# Side-chain swaps in a minibinder against DsrE

The target is DsrE, a bacterial sulfur reduction protein, and the binder is a 94-residue minibinder.

Target sequence: MAEKKFVFIITHSFDNPDKAAGALQLATNMKAFDAEVDIFLMDKGVTLAKKGFAETVEWQKKDEFSPLHELIKTLSEDLDVKFYVCASCVKHFDIDKANLIPNAEIKPGSFLGEMLMERQGLTF

Starting binder: QEVYLPNSKLDESNKQRIREALRNMGFSESQIDRIIDRLQENYDKYSGVADTRGIVIFVDDRRVGLLVIEDPDGTMKVFIDPKPSSGSSSSSNQ

Co-folded model of the target and the binder:
């Protein structure tokens, strides 16, 4: 049986954590349906990959969602979902290889282009 | 918009730098006061605990995202990312 293959392109973080949380929740749900899901963080979304950051995000509706850092932990550690981090954005947000969440890897934009040749892209 | 601060203290000088950036983005003084108050609360909670932290604030009907980074060299950056204004807003910049 062929698995459905996706890449979730997450572009929001501290600026709109509802969108980030929604995307991560959907990715978790799709893993439960045996979909293959990888995550590509770009723009402001790259900050989600910085170790310790997601725990600090405060917003008025945080109680309406699973905690952002728990969603990330479940996907990254429990479900073995890969988190790719856009290389062009990491300098701007002071992100480097030594302080990434588990199962994260910095990749150039061309890597996303390669993924999209074989995967359905969903942008959040 | 980025605001570069010469030290990691949220003192009156650094607050004035942040206020000026917010004015340039079109916020009223009362809106700025609310944003600064929330930033002060976050600073009190996380300065010395987490060097990078995020805040989402709603001022009236406008969402504002803030990212605070305290750099190792003792400086601080504040990224201010407001949700764009409604497209039906009247022009008040004339």
């Amino acid at each position: 049986m062929a698995e459905k293959k996706f890449v979730f392109i997450i572009t929001h973080s501290f600026d709109n954590p509802d969108k980030a949380a929604g995307a991560l929740q959907l990715a978790t749900n799709m893993k439960a349906f045996d979909a293959e899901v990888d995550i590509f963080l770009m723009d402001k979304g790259v900050t989600l990959a910085k170790k310790g950051f997601a725990e600090t995000v405060e917003w008025q509706k945080k109680d309406e969602f699973s905690p952002l850092h728990e969603l990330i932990k479940t996907l990254s550690e429990d479900l073995d979902v890969k988190f790719y981090v856009c290389a062009s954005c990491v300098k701007h947000f002071d992100i480097d290889k030594a302080n990434l969440i588990p199962n994260a890897e910095i990749k150039p934009g061309s890597f996303l282009g390669e993924m999209l040749m074989e995967r359905q892209g969903l942008t959040f | 918009q980025e605001v570069y601060l010469p030290n990691s203290k949220l003192d009156e000088s650094n607050k004035q730098r942040i206020r000026e950036a917010l004015r340039n983005m079109g916020f009223s003084e009362s809106q700025i006061d609310r944003i600064i108050d929330r930033l002060q609360e976050n600073y009190d909670k996380y300065s010395g605990v987490a060097d990078t932290r995020g805040i989402v604030i709603f001022v009236d009907d406008r969402r504002v995202g803030l990212l605070v980074i305290e750099d190792p060299d003792g400086t601080m950056k504040v990224f201010i990312d407001p949700k764009p204004s409604s497209g039906s807003s009247s022009s008040s910049n004339q």

The target's site includes an exposed stretch of backbone from Thr56 to Gln60, nonpolar residues such as Phe14, Pro17, Phe53, Trp59 and Phe93, and the acidic Asp15, Asp18, Glu58 and Asp94.

Every structure and binding outcome here is computed, not measured. Each mutant is made from, and compared with, the best binder so far, called the working design. Residues belong to the binder unless assigned to the target.

## Mutant 1

Lys45, in helix 2, forms a salt bridge with target Glu58. Does leucine in place of Lys45 improve binding?

Result: No, predicted binding stays about the same. Leucine only grazes Glu58, so the bridge seems dispensable.

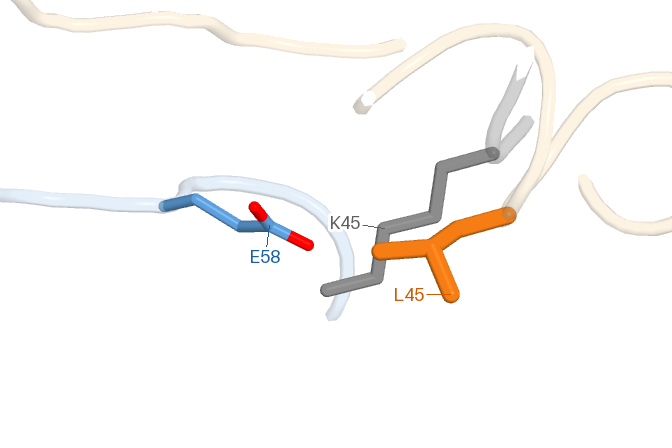
Leucine in place of Lys45 near target Glu58, with the old side chain gray, the new one orange and the target blue. These views use one predicted model apiece and draw its polar contacts as dashes; the text goes by what most predictions agree on, which may be fewer bonds.

## Mutant 2

Arg53, in strand 2, rests against target Thr56. Is methionine in place of Arg53 expected to increase affinity?

Result: No change is expected. Methionine keeps the contact, which apparently needs no charge. New hydrogen bonds from Asn42, Tyr46 and Thr52 bring no net gain.

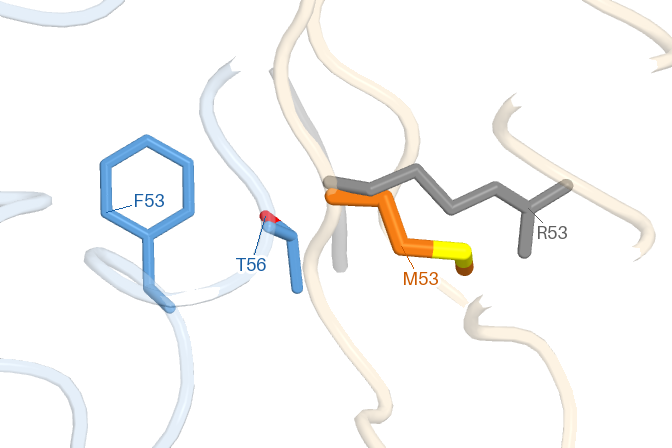
Methionine in place of Arg53, with target Phe53 and Thr56.

## Mutant 3

Val56, in strand 2, touches target Pro17 and Trp59 and pairs with the backbone of target Glu58. How does binding shift, if at all, with serine in place of Val56?

Result: Predicted binding shifts upward, and this becomes the working design. Serine loses only the Trp59 contact, while Leu67 reaches target Thr47. A small polar side chain may fit better beside the paired backbones.

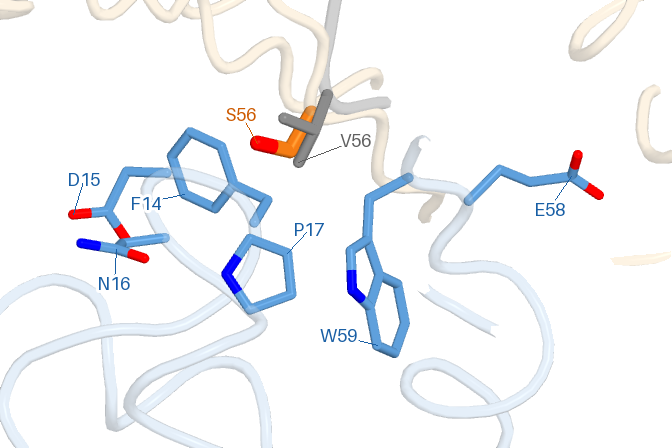
Serine in place of Val56, with target Pro17, Glu58 and Trp59.

## Mutant 4

Loop residue Asp51 forms a salt bridge with target Lys50, and Phe58, in strand 2, makes a backbone hydrogen bond to target Gln60. Do proline in place of Asp51 and aspartate in place of Phe58 strengthen or weaken the complex?

Result: They strengthen the modelled complex, and both are kept. Proline has no lasting target contact, while aspartate preserves the hydrogen bond. Ile55 now meets target Glu58, but Arg63 and Leu67 stop packing against target Asn16 and Thr47, respectively. Neither swap can be credited alone.

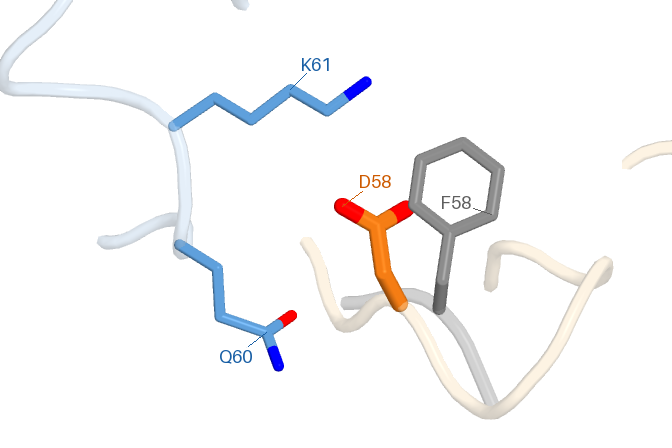
Aspartate in place of Phe58, with target Gln60 and Lys61.

## Mutant 5

Lys83, in strand 4, brushes target Asp15 and Asn16. Is tyrosine in place of Lys83 worth pursuing?

Result: Not for binding, which is predicted to be unchanged. Tyrosine finds no stable partner, and there is probably little to lose.

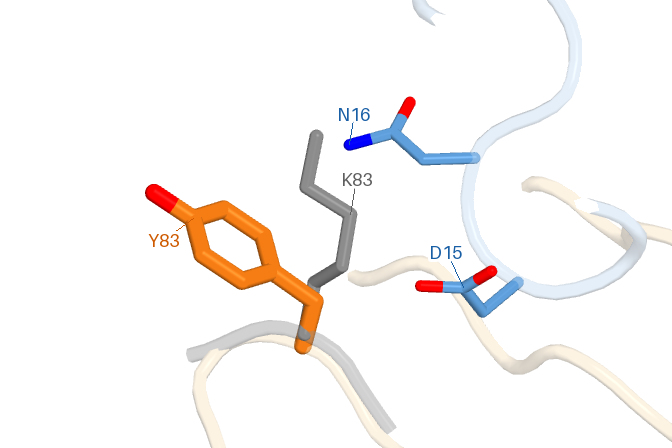
Tyrosine in place of Lys83, with target Asp15 and Asn16.

## Mutant 6

Loop residue Ala50 just reaches target Thr56. What happens with glutamate in place of Ala50?

Result: Binding is predicted to stay level. Glutamate lies against target Gly52 and Thr56, so extra contact alone seems insufficient.

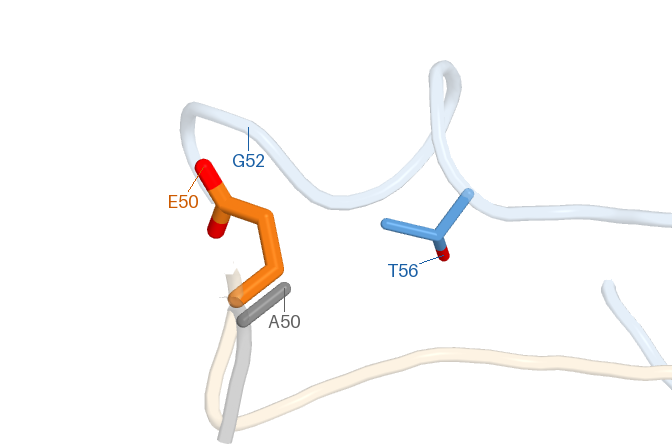
Glutamate in place of Ala50, with target Gly52 and Thr56.

## Mutant 7

Ser56 touches target Pro17 and pairs with the backbone of target Glu58. Does valine in place of Ser56 improve binding?

Result: No, predicted binding is far worse. Valine regains target Trp59 and Phe79 meets target Phe14, but target Glu58 loses its backbone bond to Gly54 and its contact with Ile55. The branched side chain may disturb how the strand sits.

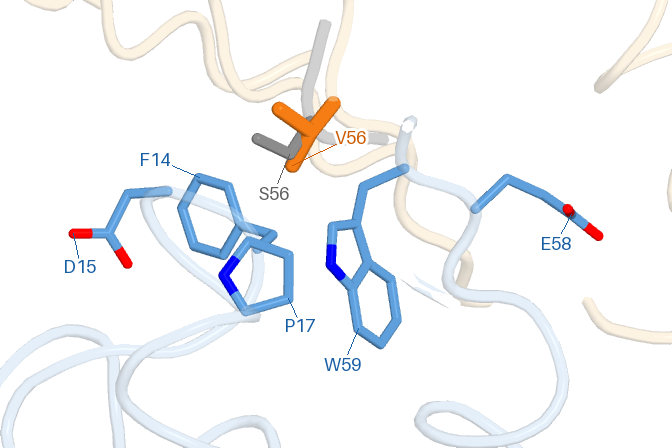
Valine in place of Ser56, with target Pro17, Glu58 and Trp59.

## Mutant 8

Ser8, in a loop, has no regular target contact. Is threonine in place of Ser8 expected to increase affinity?

Result: No change is expected, probably because threonine does not engage the target either.

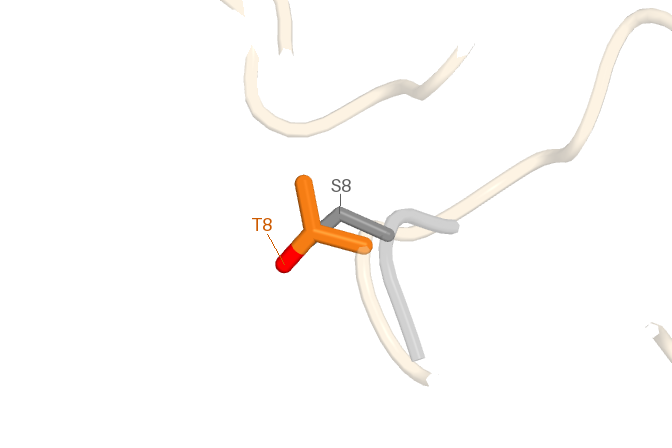
Threonine in place of Ser8, with no target residue close enough to draw.

## Mutant 9

Asn42, in helix 2, has no consistent target partner; Arg53 touches target Thr56, and Ser56 meets target Pro17 and Glu58. How does binding shift with glutamine in place of Asn42, tyrosine in place of Arg53 and isoleucine in place of Ser56?

Result: Predicted binding shifts sharply downward, and the binder cannot be placed reliably. Isoleucine branches like valine, making it a plausible but unproven cause.

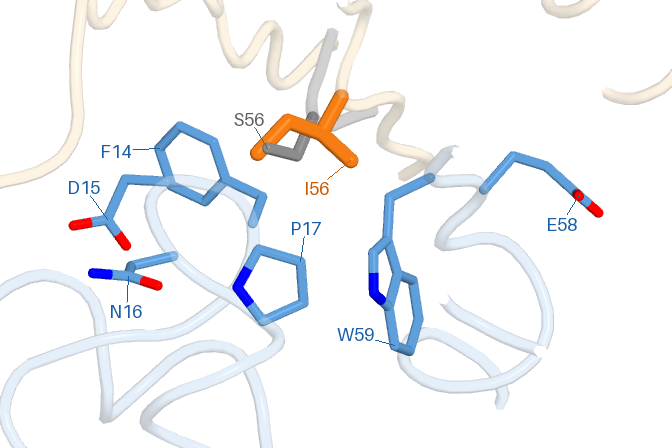
Isoleucine in place of Ser56, with target Pro17, Glu58 and Trp59.

## Mutant 10

Gly54 makes backbone hydrogen bonds to target Thr56 and Glu58. Arg63, in strand 3, bonds to target Asn16 and Asp18, and Lys77, in strand 4, pairs with target Asp94. Do glutamine in place of Gly54, glutamate in place of Arg63 and histidine in place of Lys77 strengthen or weaken the complex?

Result: They greatly weaken the modelled complex, leaving its arrangement uncertain. Crowding at position 54 and the removal of two salt bridges could each contribute.

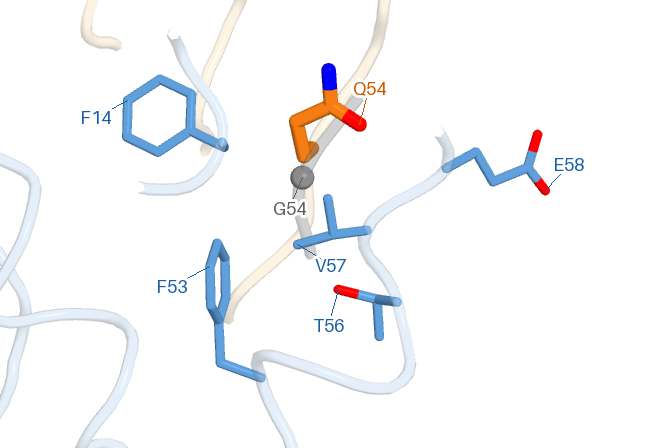
Glutamine in place of Gly54, with target Phe53, Thr56 and Glu58.

## Mutant 11

Ser56 sits against target Pro17, its backbone bonded to target Glu58. Is tyrosine in place of Ser56 worth pursuing?

Result: No, it is predicted to bind worse. Tyrosine adds contacts with target Asp15, Asn16 and Trp59, and Lys83 pairs with target Asp15. However, Arg63 loses its bonds to target Asn16 and Asp18, perhaps displaced by the ring.

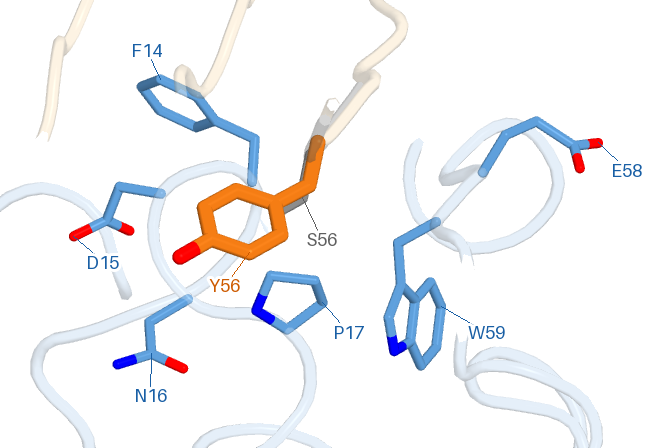
Tyrosine in place of Ser56, with target Asp15, Asn16, Pro17 and Trp59.

## Mutant 12

Along strand 2, Arg53 meets target Thr56, Ser56 meets target Pro17 and Glu58, and Asp58 bonds to target Gln60. What happens with tyrosine in place of Arg53, valine in place of Ser56 and glutamine in place of Asp58?

Result: Binding is predicted to deteriorate. Tyrosine keeps the Thr56 contact, valine adds target Trp59, and glutamine scarcely reaches Gln60. Ile69 and Phe79 gain target Asp94 and Phe14, respectively. Mutant 7 makes valine the likeliest cause.

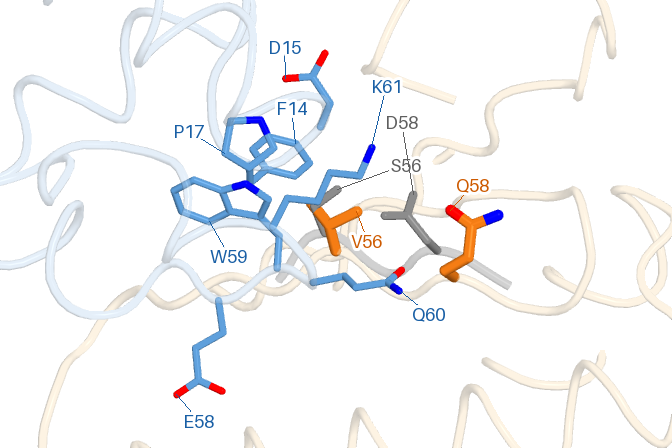
Valine in place of Ser56 and glutamine in place of Asp58, with target Pro17, Trp59 and Gln60.

## Mutant 13

Arg53 leans on target Thr56, and Ser56 contacts target Pro17 and Glu58. Do tyrosine in place of Arg53 and valine in place of Ser56 improve binding?

Result: No, predicted binding is far worse. The new contacts match those of mutant 12, again implicating valine. Glutamine at position 58 seems to soften the loss in that mutant, though the contacts do not explain how.

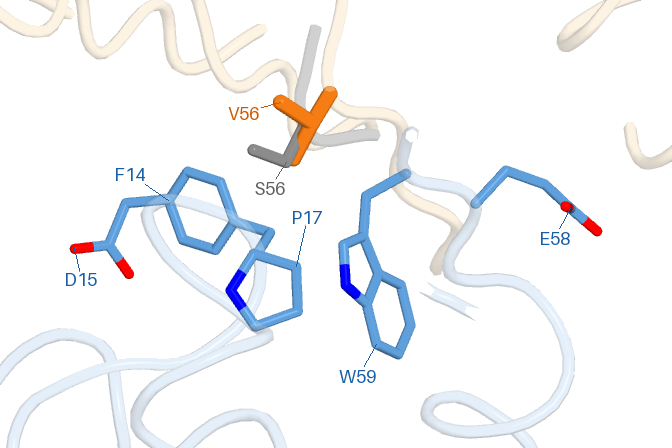
Valine in place of Ser56, with target Phe14, Pro17 and Trp59.

## Mutant 14

Asp81, in strand 4, forms a salt bridge with target Lys44 and lies against the like-charged target Asp15. Is leucine in place of Asp81 expected to increase affinity?

Result: No, a decrease is expected. Leucine touches target Phe14 and Lys44, and Ile55 leaves target Glu58. The lost bridge probably outweighs any relief from repulsion.

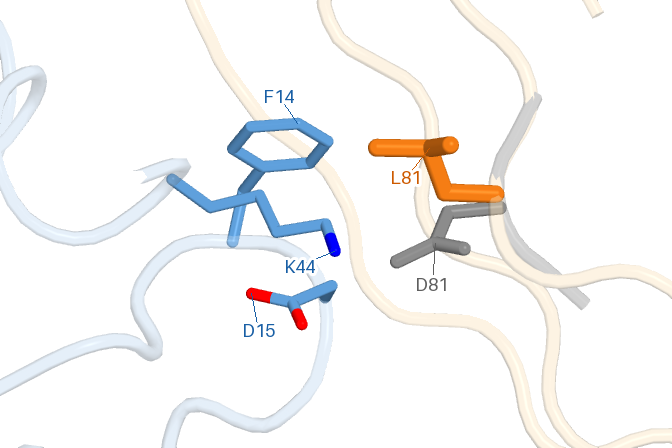
Leucine in place of Asp81, with target Phe14, Asp15 and Lys44.

## Mutant 15

Loop residue Lys9 makes no persistent target contact. How does binding shift with glutamate in place of Lys9?

Result: Predicted binding does not shift, although Ile55 loses touch with target Glu58. Glutamate also lacks a partner, so charge here seems unimportant.

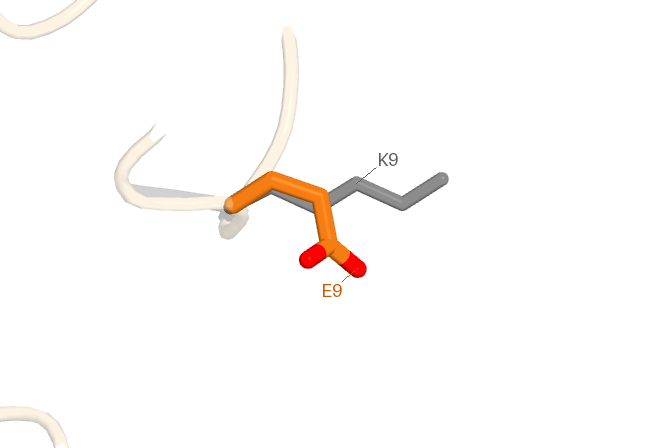
Glutamate in place of Lys9, with no target residue near enough to show.

## Mutant 16

Asp58 makes a backbone hydrogen bond to target Gln60. Does tyrosine in place of Asp58 strengthen or weaken the complex?

Result: It weakens the modelled complex. Tyrosine rests on Gln60 without the hydrogen bond, Arg63 settles against target Asn16, and Ile55 leaves target Glu58. This partly reverses the changes in mutant 4, suggesting that an aromatic ring fits poorly here.

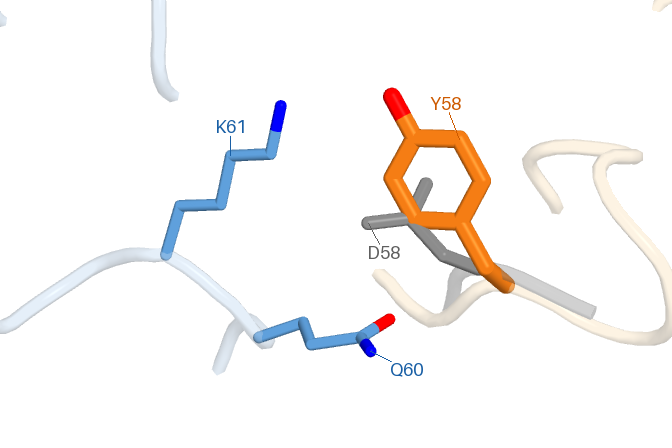
Tyrosine in place of Asp58, with target Gln60 and Lys61.

## Mutant 17

Asp71, in strand 3, lies near another negative charge, target Asp94. Is alanine in place of Asp71 worth pursuing?

Result: Not for binding, where the prediction is unchanged. Alanine holds no target contact, and removing the repulsion is apparently not enough.

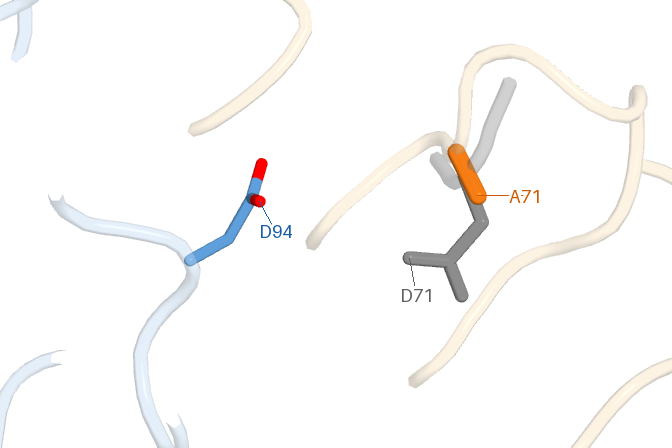
Alanine in place of Asp71, with target Asp94.

## Mutant 18

Ile55, in strand 2, lies against target Glu58. What happens with leucine in place of Ile55?

Result: Binding is predicted to improve, and the swap joins the working design. Leucine keeps the contact, while Lys83 gains a salt bridge with target Asp15. Moving the side chain's branch away from the backbone may let the sheet settle better.

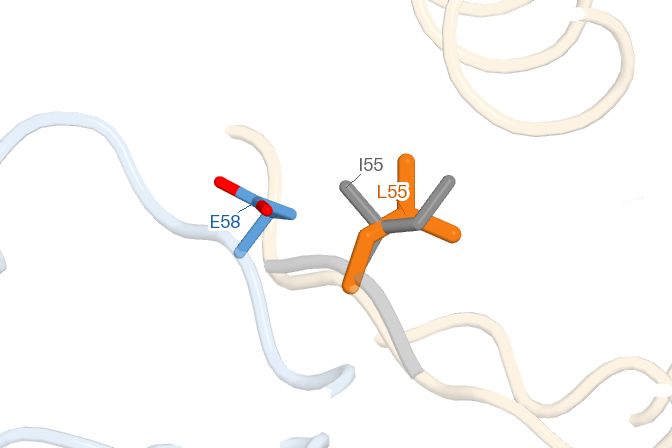
Leucine in place of Ile55, with target Glu58.

## Mutant 19

Asn42 has no firm target contact, Thr52 in strand 2 touches target Lys50 and Phe53, and Asp71 lies near target Asp94. Do histidine in place of Asn42, leucine in place of Thr52 and lysine in place of Asp71 improve binding?

Result: Yes, predicted binding goes up, and all three are kept. Histidine hydrogen-bonds to the backbone of target Thr56 and touches target Glu58, leucine retains threonine's partners, and lysine forms a salt bridge with Asp94. Tyr46 bonds to the backbone of target Glu55 and Leu67 regains target Thr47, while Asp58 loses its bond to target Gln60. Turning repulsion into attraction plausibly helps, but the three effects cannot be separated.

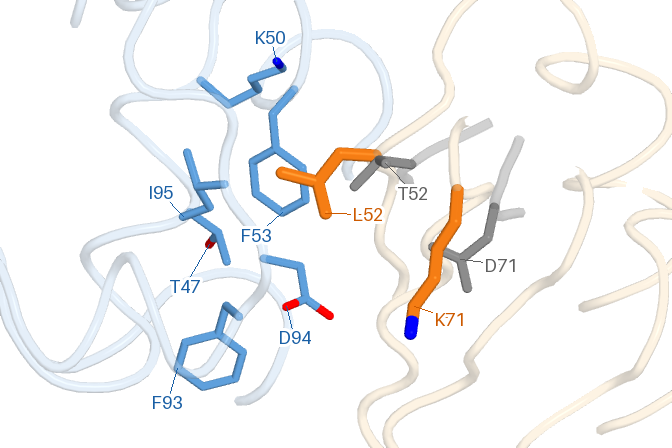
Leucine in place of Thr52 and lysine in place of Asp71, with target Lys50, Phe53 and Asp94.

## The overall best design

Mutant 19 carries His42, Pro51, Leu52, Leu55, Ser56, Asp58 and Lys71, and is predicted to bind far better than the starting binder, with a confidently modelled interface.

Final sequence: QEVYLPNSKLDESNKQRIREALRNMGFSESQIDRIIDRLQEHYDKYSGVAPLRGLSIDVDDRRVGLLVIEKPDGTMKVFIDPKPSSGSSSSSNQ

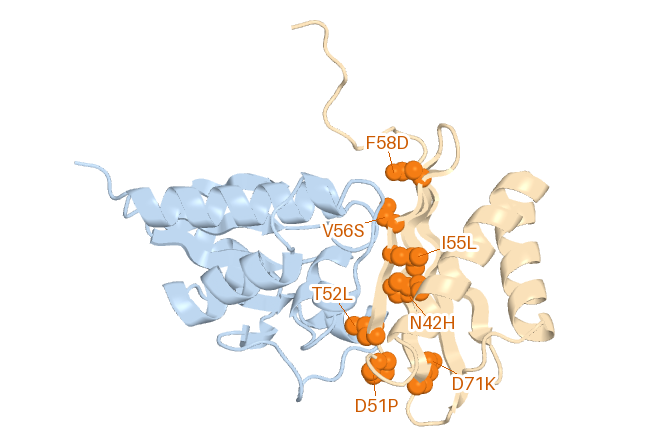
The final complex, with the target pale blue, the binder pale orange and side chains that differ from the start as orange spheres.

## What does DsrE want from a binder?

The predictions favor a strand hydrogen-bonded along target Thr56 and Glu58, carrying Gly54, Leu55 and, most clearly, small, polar Ser56. His42 and Tyr46 add hydrogen bonds from the helix. Nonpolar Leu67 covers target Phe14, Phe53 and Phe93, with Phe79 also against the last, although neither binder position is varied here.

They also favor complementary charges: Arg63 for target Asp18, Lys71 and Lys77 for target Asp94, Lys83 for target Asp15, and Asp81 for target Lys44.

They disfavor valine or tyrosine at position 56, and possibly isoleucine, along with tyrosine at 58, leucine at 81, and the combined swaps at 54, 63 and 77. Preserving the strand's fit and these charge pairs appears to matter more than adding nonpolar contact.